Mutating a minibinder against a Facklamia protein

The target was the regulator of cell morphogenesis and NO signaling from Facklamia, or possibly one domain of it: MKWKAFLLKNEDKLSTYLNAICKVHGSHHPEVYDVRANYEMILDNIDNEEKVGVLLEEMDDLSNHFEVPNDTCETYQAVYQDLARLYGLYQKR

The starting design was a helical minibinder of 78 residues: MDEEEEEDEDLAAELREQIRTIRRAKRSLVRGFYEPQLPEQRASAGSARELEADIRDIEEIVRQFERLIRKLEEELRQ

Computed backbone of the complex, before any changes:
């Protein structure tokens, strides 16, 4: 599965980056905490393809289609780009 | 493999670019945390204890960044 391979290859980076943007930007963009929570649940449920899809759809809704806020940084952009790519790969599964 | 110098140089350049990007993200974490502390925010900031907890969290995340960088540096040497 391409989406699973992409996720596992980038897991350490995505986890680290999500922790960083939650710490720096979470108070002004509280939805990012829920995006991280769903990301963590995807990792815990990686073999449940239906649940992964629900979690990804929720993240897309929470982030307004992974729109990067203008008052954030390139780390925020990198995370949301990767999560959008993950969702796209999942949809093409 | 050692005789494909151009491909090895391209792969090394890609790894160095990834390391540079991750270092920039680490700097952004530290800068982003400290730069929002405007004078008005400092006067109304939470307790010193809350700031100390936040600094500990930042230090943990910095360590995660450093681990990412080290893995890529080791890959670069292979």
């Amino acid at each position: 599965m391409k989406w699973k391979a992409f996720l596992l290859k980038n897991e350490d980076k995505l986890s680290t980056y999500l922790n960083a943007i939650c710490k720096v930007h979470g108070s002004h963009h509280p939805e990012v905490y829920d995006v991280r929570a769903n990301y963590e649940m995807i990792l815990d449920n990686i073999d449940n393809e239906e649940k992964v899809g629900v979690l990804l759809e929720e993240m897309d809704d929470l982030s307004n289609h992974f729109e990067v806020p203008n008052d954030t940084c390139e780390t925020y952009q990198a995370v949301y780009q990767d999560l959008a790519r993950l969702y796209g790969l999942y949809q093409k599964r | 493999m050692d005789e494909e110098e151009e491909e090895d140089e391209d792969l090394a350049a890609e790894l160095r670019e990834q390391i540079r990007t991750i270092r920039r993200a680490k700097r952004s974490l530290v800068r982003g945390f400290y730069e929002p502390q405007l004078p008005e925010q400092r006067a109304s900031a939470g307790s010193a204890r809350e700031l100390e907890a936040d600094i500990r969290d930042i230090e943990e995340i910095v360590r995660q960044f450093e681990r990412l960088i080290r893995k890529l540096e080791e890959e670069l040497r292979q």

The site lay mostly on target helices. From the binder's third helix, Ile61, Phe65 and Leu68 covered a strip including target Lys13, Thr16, Tyr17 and Ala20. At its ends, binder Asp54 and Asp57 formed salt bridges with target Lys23, and binder Lys71 with target Asp12. The binder's first helix met target Tyr17, Ala20, Glu74 and Thr75.

All structures and effects on binding were computed rather than measured, with each outcome reflecting how a structure prediction model judged the interface. Each variant was made from the baseline, the best design up to that point, and compared with it. All mutations were in the binder.

1. Glycine 32 to serine with aspartate 54 to valine ranked far worse. The variant could not be placed confidently on the target. Gly32 had only grazed target Val24, whereas Asp54 had paired with target Lys23, so the lost charge was a plausible cause, though neither mutation was tested alone.

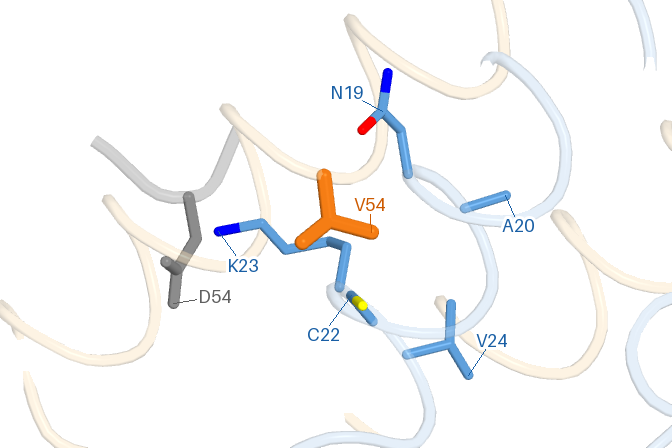
Aspartate 54 to valine, overlaid on the earlier pose, with the old side chain gray, the new one orange and target residues, including Lys23 and Val24, blue. The close-ups each come from a single predicted structure, whose polar contacts are dashed; the text follows the consensus of the predictions, so the two can differ.

2. Predicted binding was far weaker with isoleucine 22 to glutamine and aspartate 54 to threonine. No reliable pose emerged. Ile22 had merely brushed target Tyr17, and the removal of the same salt bridge to target Lys23 added to the suspicion that Asp54 mattered.

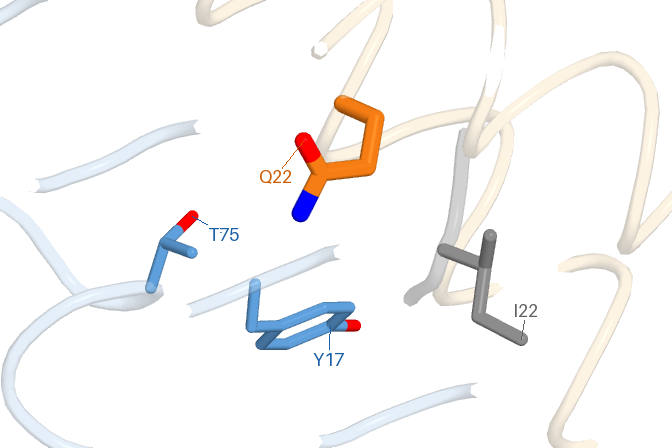
Isoleucine 22 to glutamine, overlaid on the earlier pose, with target Tyr17 and Thr75.

3. Leucine 68 to histidine ranked far worse. Leucine had rested against target Asp12, Lys13 and Thr16, and its replacement left the pose uncertain. Even polar residues offer nonpolar carbon surfaces, which leucine probably covered better than a polar ring could.

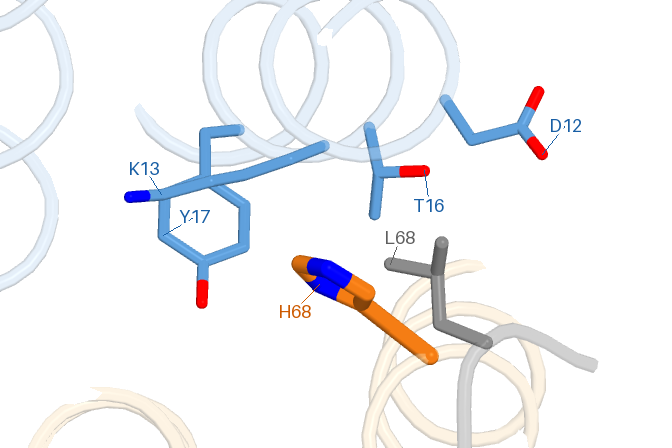
Leucine 68 to histidine, with target Asp12, Lys13, Thr16 and Tyr17.

4. Changing glutamine 64 to valine made predicted binding much weaker. Glutamine had touched target Thr16 and hydrogen-bonded to target Asn19, while the variant had no dependable pose. Valine cannot make that bond, but it also branches next to the backbone and suits helices poorly, which may have mattered more.

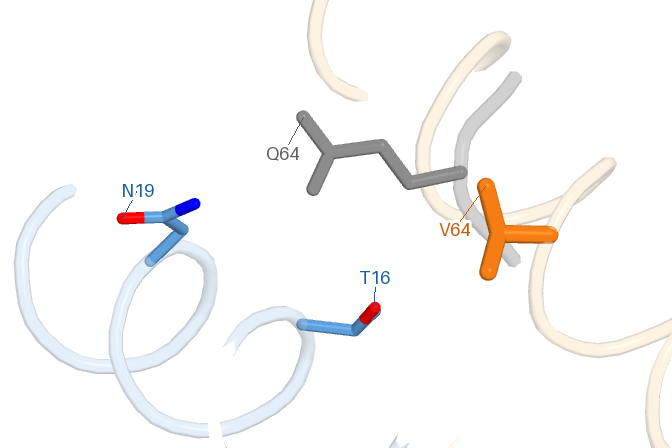
Glutamine 64 to valine, with target Thr16 and Asn19.

5. Glutamine 41 to arginine ranked better and entered the baseline. Glutamine had made no lasting contact, but the longer arginine hydrogen-bonded to the backbone of target Lys23, despite their like charges. Binder Ala25 and Ser28 gained hydrogen bonds to target Thr75 and Glu74 respectively, and binder Glu14 a salt bridge to target Lys9, while binder Gln64 lost its contacts. The benefit may therefore have come from a wider adjustment of the interface.

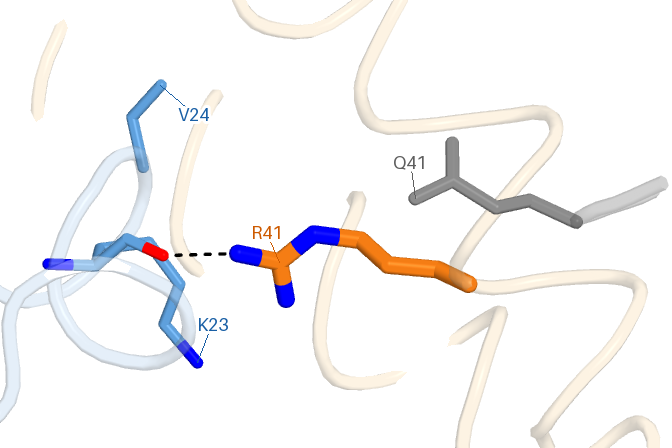
Glutamine 41 to arginine, with the old binder overlaid on the new pose beside target Lys23 and Val24.

6. Alanine 25 to proline ranked far worse. Alanine had nestled against target Tyr17 and Thr75, with a backbone hydrogen bond to the latter. No confident placement remained, plausibly because proline lacks an amide hydrogen and distorted the first helix.

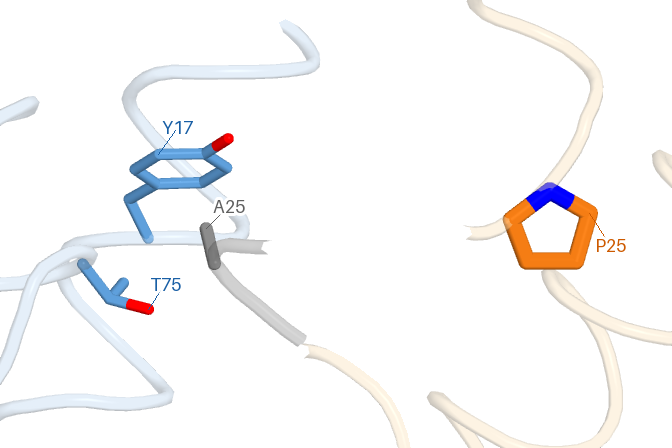
Alanine 25 to proline, overlaid on the earlier pose, with target Tyr17 and Thr75.

7. Together, leucine 29 to methionine and phenylalanine 65 to isoleucine greatly weakened predicted binding. Leu29 had contacted target Ala20, Val24, Cys73 and Thr75, and binder Phe65 had covered target Thr16, Tyr17 and Ala20. Both replacements were hydrophobic, yet the pose became unreliable, suggesting that shape mattered at one position or both.

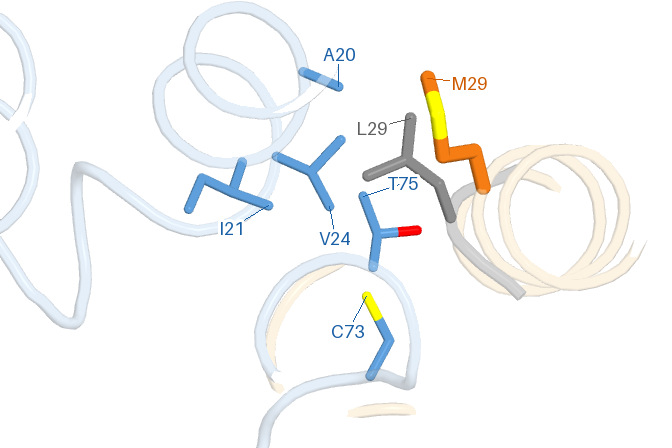
Leucine 29 to methionine, with target Ala20, Val24, Cys73 and Thr75.

8. The variant carrying leucine 29 to isoleucine and aspartate 57 to methionine ranked worse. Ile29 kept target Ala20 and Val24 but traded target Cys73 and Thr75 for Ile21. Binder Met57 still lay against target Lys23 without a salt bridge, and binder Arg41 lost its hydrogen bond there. Either altered packing or lost charge pairing could have been responsible.

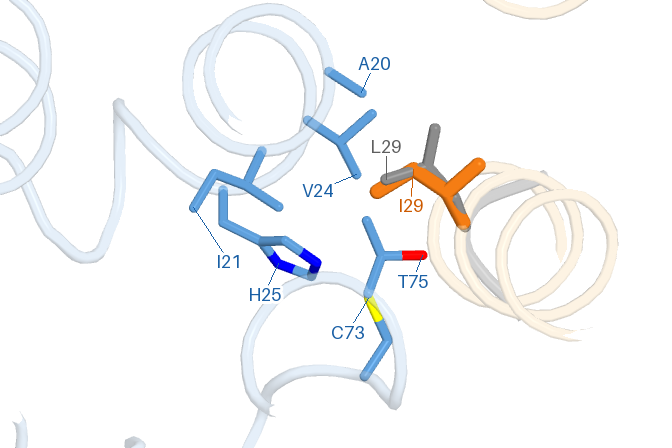
Leucine 29 to isoleucine, with target Ala20, Ile21, Val24, Cys73 and Thr75.

9. Alanine 25 to glutamine, glutamine 37 to tyrosine, aspartate 57 to lysine and isoleucine 61 to tryptophan together ranked far worse. Without a trustworthy pose, the cause stayed open. Lys57 put a positive charge where target Lys23 had had an acidic partner, and the larger side chains may have crowded the interface.

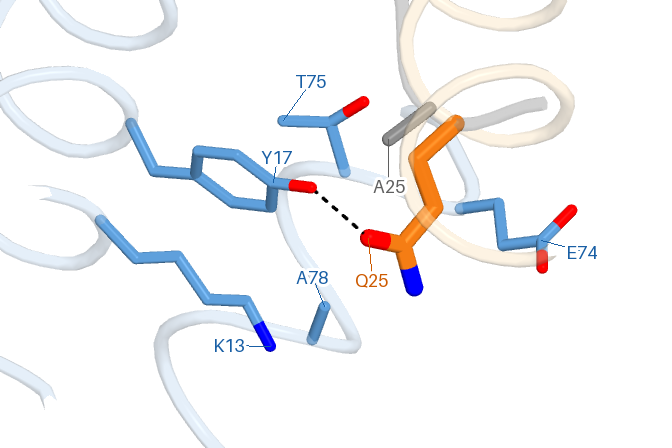
Alanine 25 to glutamine, with target Lys13, Tyr17, Glu74 and Thr75.

10. With glutamine 37 to phenylalanine alone, predicted binding was far weaker. Both side chains lay against target Val24, so the contacts did not explain the drop.

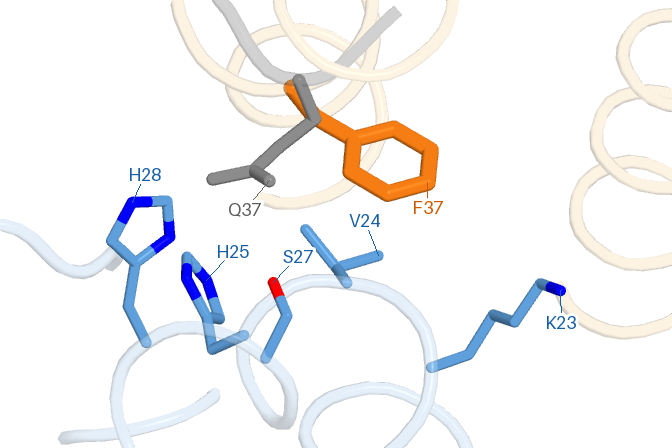
Glutamine 37 to phenylalanine, with target Lys23, Val24, His25 and His28.

11. Threonine 21 to alanine, glutamine 37 to phenylalanine, arginine 41 to lysine and isoleucine 58 to leucine left the ranking about the same, and the baseline stood. Neither Phe37 nor Lys41 held a steady contact, while positions 21 and 58 stayed marginal. Why Phe37 was tolerated in this company was not evident from the contacts.

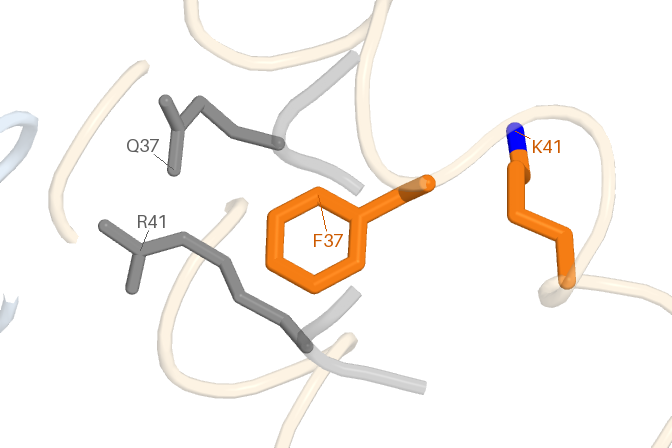
Glutamine 37 to phenylalanine and arginine 41 to lysine, with the old binder overlaid on the new pose.

12. Glycine 32 to tyrosine with glutamine 37 to phenylalanine gave stronger predicted binding, and both were carried forward. Where glycine had made no stable contact, tyrosine reached target Val24, His25 and Thr72 and hydrogen-bonded to the backbone of target Asp71. Binder Phe37 met target Val24, while binder Arg41 lost its hydrogen bond. Since Phe37 alone had fared badly, Tyr32 appeared to make the difference here, offering both a broad ring and a hydroxyl.

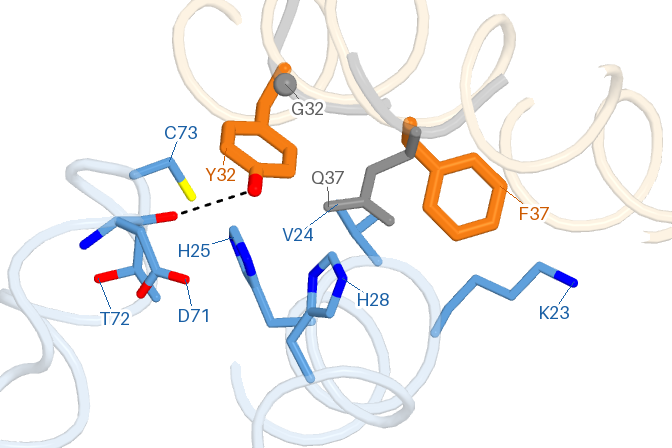
Glycine 32 to tyrosine and glutamine 37 to phenylalanine, with target Val24, His25, Asp71 and Thr72.

13. Combining glutamate 14 to arginine, leucine 29 to tyrosine, glutamate 40 to lysine and isoleucine 61 to threonine ranked far worse. Tyr29 exchanged target Cys73 for Lys23, the smaller binder Thr61 kept only target Ala20, and position 40 lost a hydrogen bond to target His28. Binder Ala25 also lost its bond to target Thr75, so the damage may have had several sources.

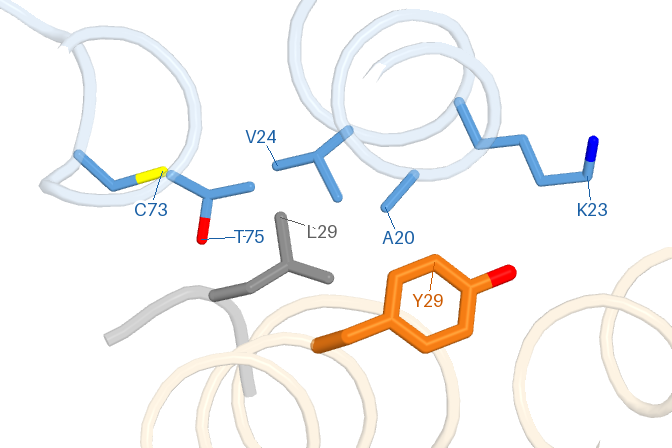
Leucine 29 to tyrosine, with target Ala20, Lys23, Val24 and Cys73.

14. Serine 28 to alanine plus isoleucine 61 to methionine left predicted binding much weaker. Ala28 still touched target Glu74 but had no hydroxyl to bond with its backbone. Binder Met61 added target Asn19 to its neighbours, while binder Leu29 and Phe33 lost target Cys73 and Val24 respectively. A loosened first helix was one possible explanation.

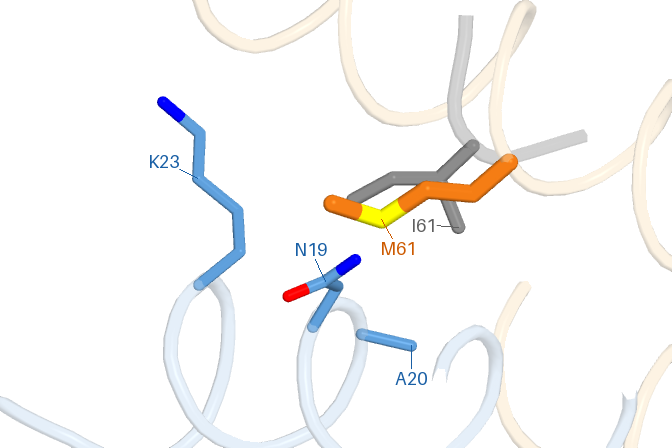
Isoleucine 61 to methionine, with target Asn19, Ala20 and Lys23.

15. Arginine 24 to lysine with glutamate 40 to lysine ranked worse. Lys24 gained a salt bridge to target Glu74, but position 40 lost its bond to target His28, and binder Phe37 left target Val24. The new charge pair apparently did not offset the other changes.

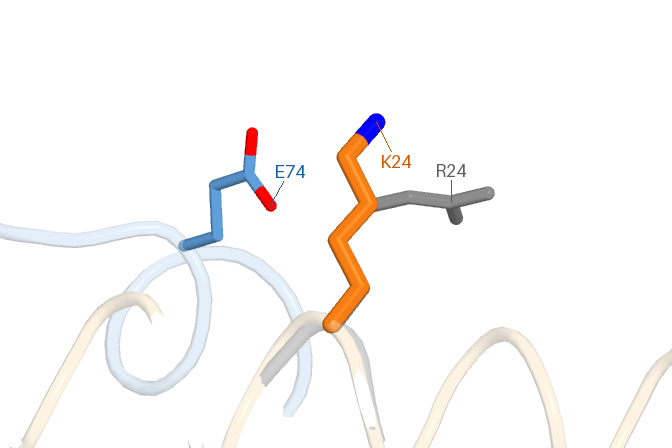
Arginine 24 to lysine, with target Glu74.

16. After isoleucine 22 to valine and phenylalanine 65 to glutamine, predicted binding was far weaker. Ile22 had touched target Lys13, and binder Phe65 had covered target Thr16, Tyr17 and Ala20. The variant found no convincing pose. Replacing a central aromatic ring with a polar amide seemed the likelier cause, although it was not isolated.

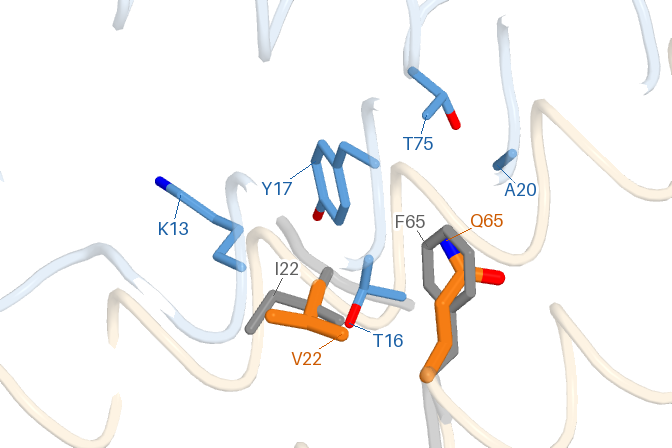
Phenylalanine 65 to glutamine and isoleucine 22 to valine, with target Lys13, Thr16, Tyr17 and Ala20.

17. Tyrosine 32 to alanine with glutamate 40 to glutamine ranked about level with the baseline and was not kept. The hydrogen bonds to target Asp71 and His28 vanished, and binder Ala32 only skimmed the surface. Binder Leu29 gained contact with target Ile21 and Thr75, perhaps compensating. Tyr32 and Glu40 thus appeared replaceable, at least together.

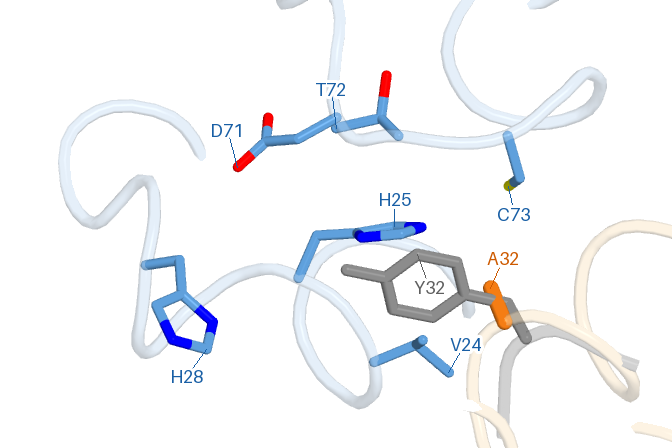
Tyrosine 32 to alanine, with target Val24, His25, Asp71 and Cys73.

18. Methionine 1 to asparagine, isoleucine 22 to threonine, alanine 48 to glutamate and glutamine 64 to lysine together ranked better, and all joined the baseline. Positions 1 and 48 had no steady contact before or after. Thr22 gave up target Lys13 and only grazed target Tyr17, binder Lys64 just brushed target Thr16 and Asn19, and binder Phe65 lost target Ala20. These contacts did not account for the gain.

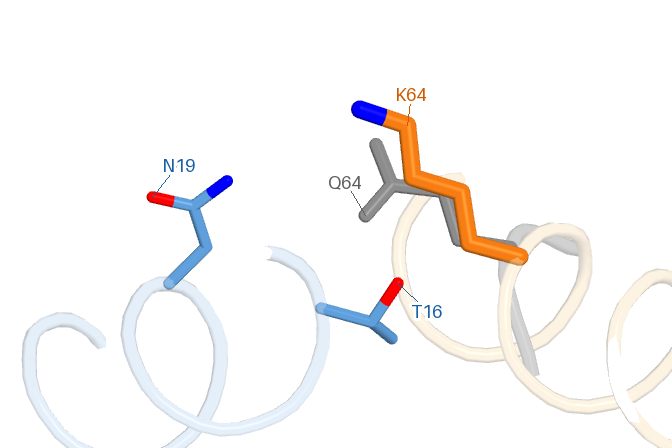
Glutamine 64 to lysine, with target Thr16 and Asn19.

19. Alanine 25 to proline with glutamate 66 to asparagine made predicted binding far weaker. The pose was again uncertain. Glu66 had no regular partner on the target, and proline alone had already been harmful, so disruption beside target Tyr17 and Thr75 was the probable cause.

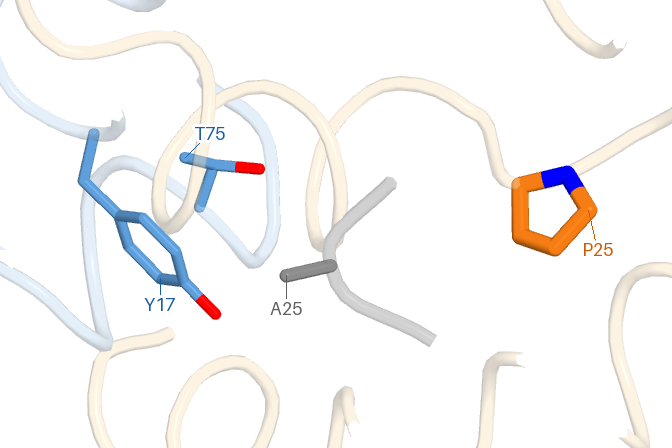
Alanine 25 to proline, overlaid on the earlier pose, with target Tyr17 and Thr75.

The best design was variant 18, which ranked far better than the start and had a confidently predicted interface. It carried the new residues Asn1, Thr22, Tyr32, Phe37, Arg41, Glu48 and Lys64: NDEEEEEDEDLAAELREQIRTTRRAKRSLVRYFYEPFLPERRASAGSERELEADIRDIEEIVRKFERLIRKLEEELRQ

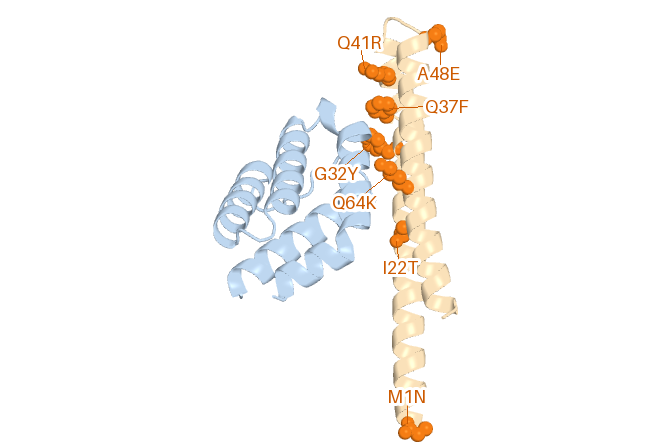
The final complex, with the target pale blue, the binder pale orange and side chains that differ from the start as orange spheres.

The predictions favored a closely fitted nonpolar core: a small Ala25 against target Tyr17 and Thr75, Leu29 against target Ala20, Val24 and Cys73, and binder Ile61, Phe65 and Leu68 along the target surface from Asp12 to Lys23. Around it, the best design kept acidic Asp54 and Asp57 beside target Lys23, a Ser28 hydroxyl for the backbone of target Glu74, and binder Lys71, never varied, beside target Asp12. Much of this evidence came from combined mutations, so individual contributions remained uncertain.

At the binder's edge, the predictions favored Arg41 and the pairing of aromatic Tyr32 with Phe37, though these preferences depended on the surrounding sequence. They disfavored proline at 25, valine at 64, histidine at 68 and phenylalanine at 37 on its own, along with combinations that removed the acids facing target Lys23, reshaped the core or put lysine at 40.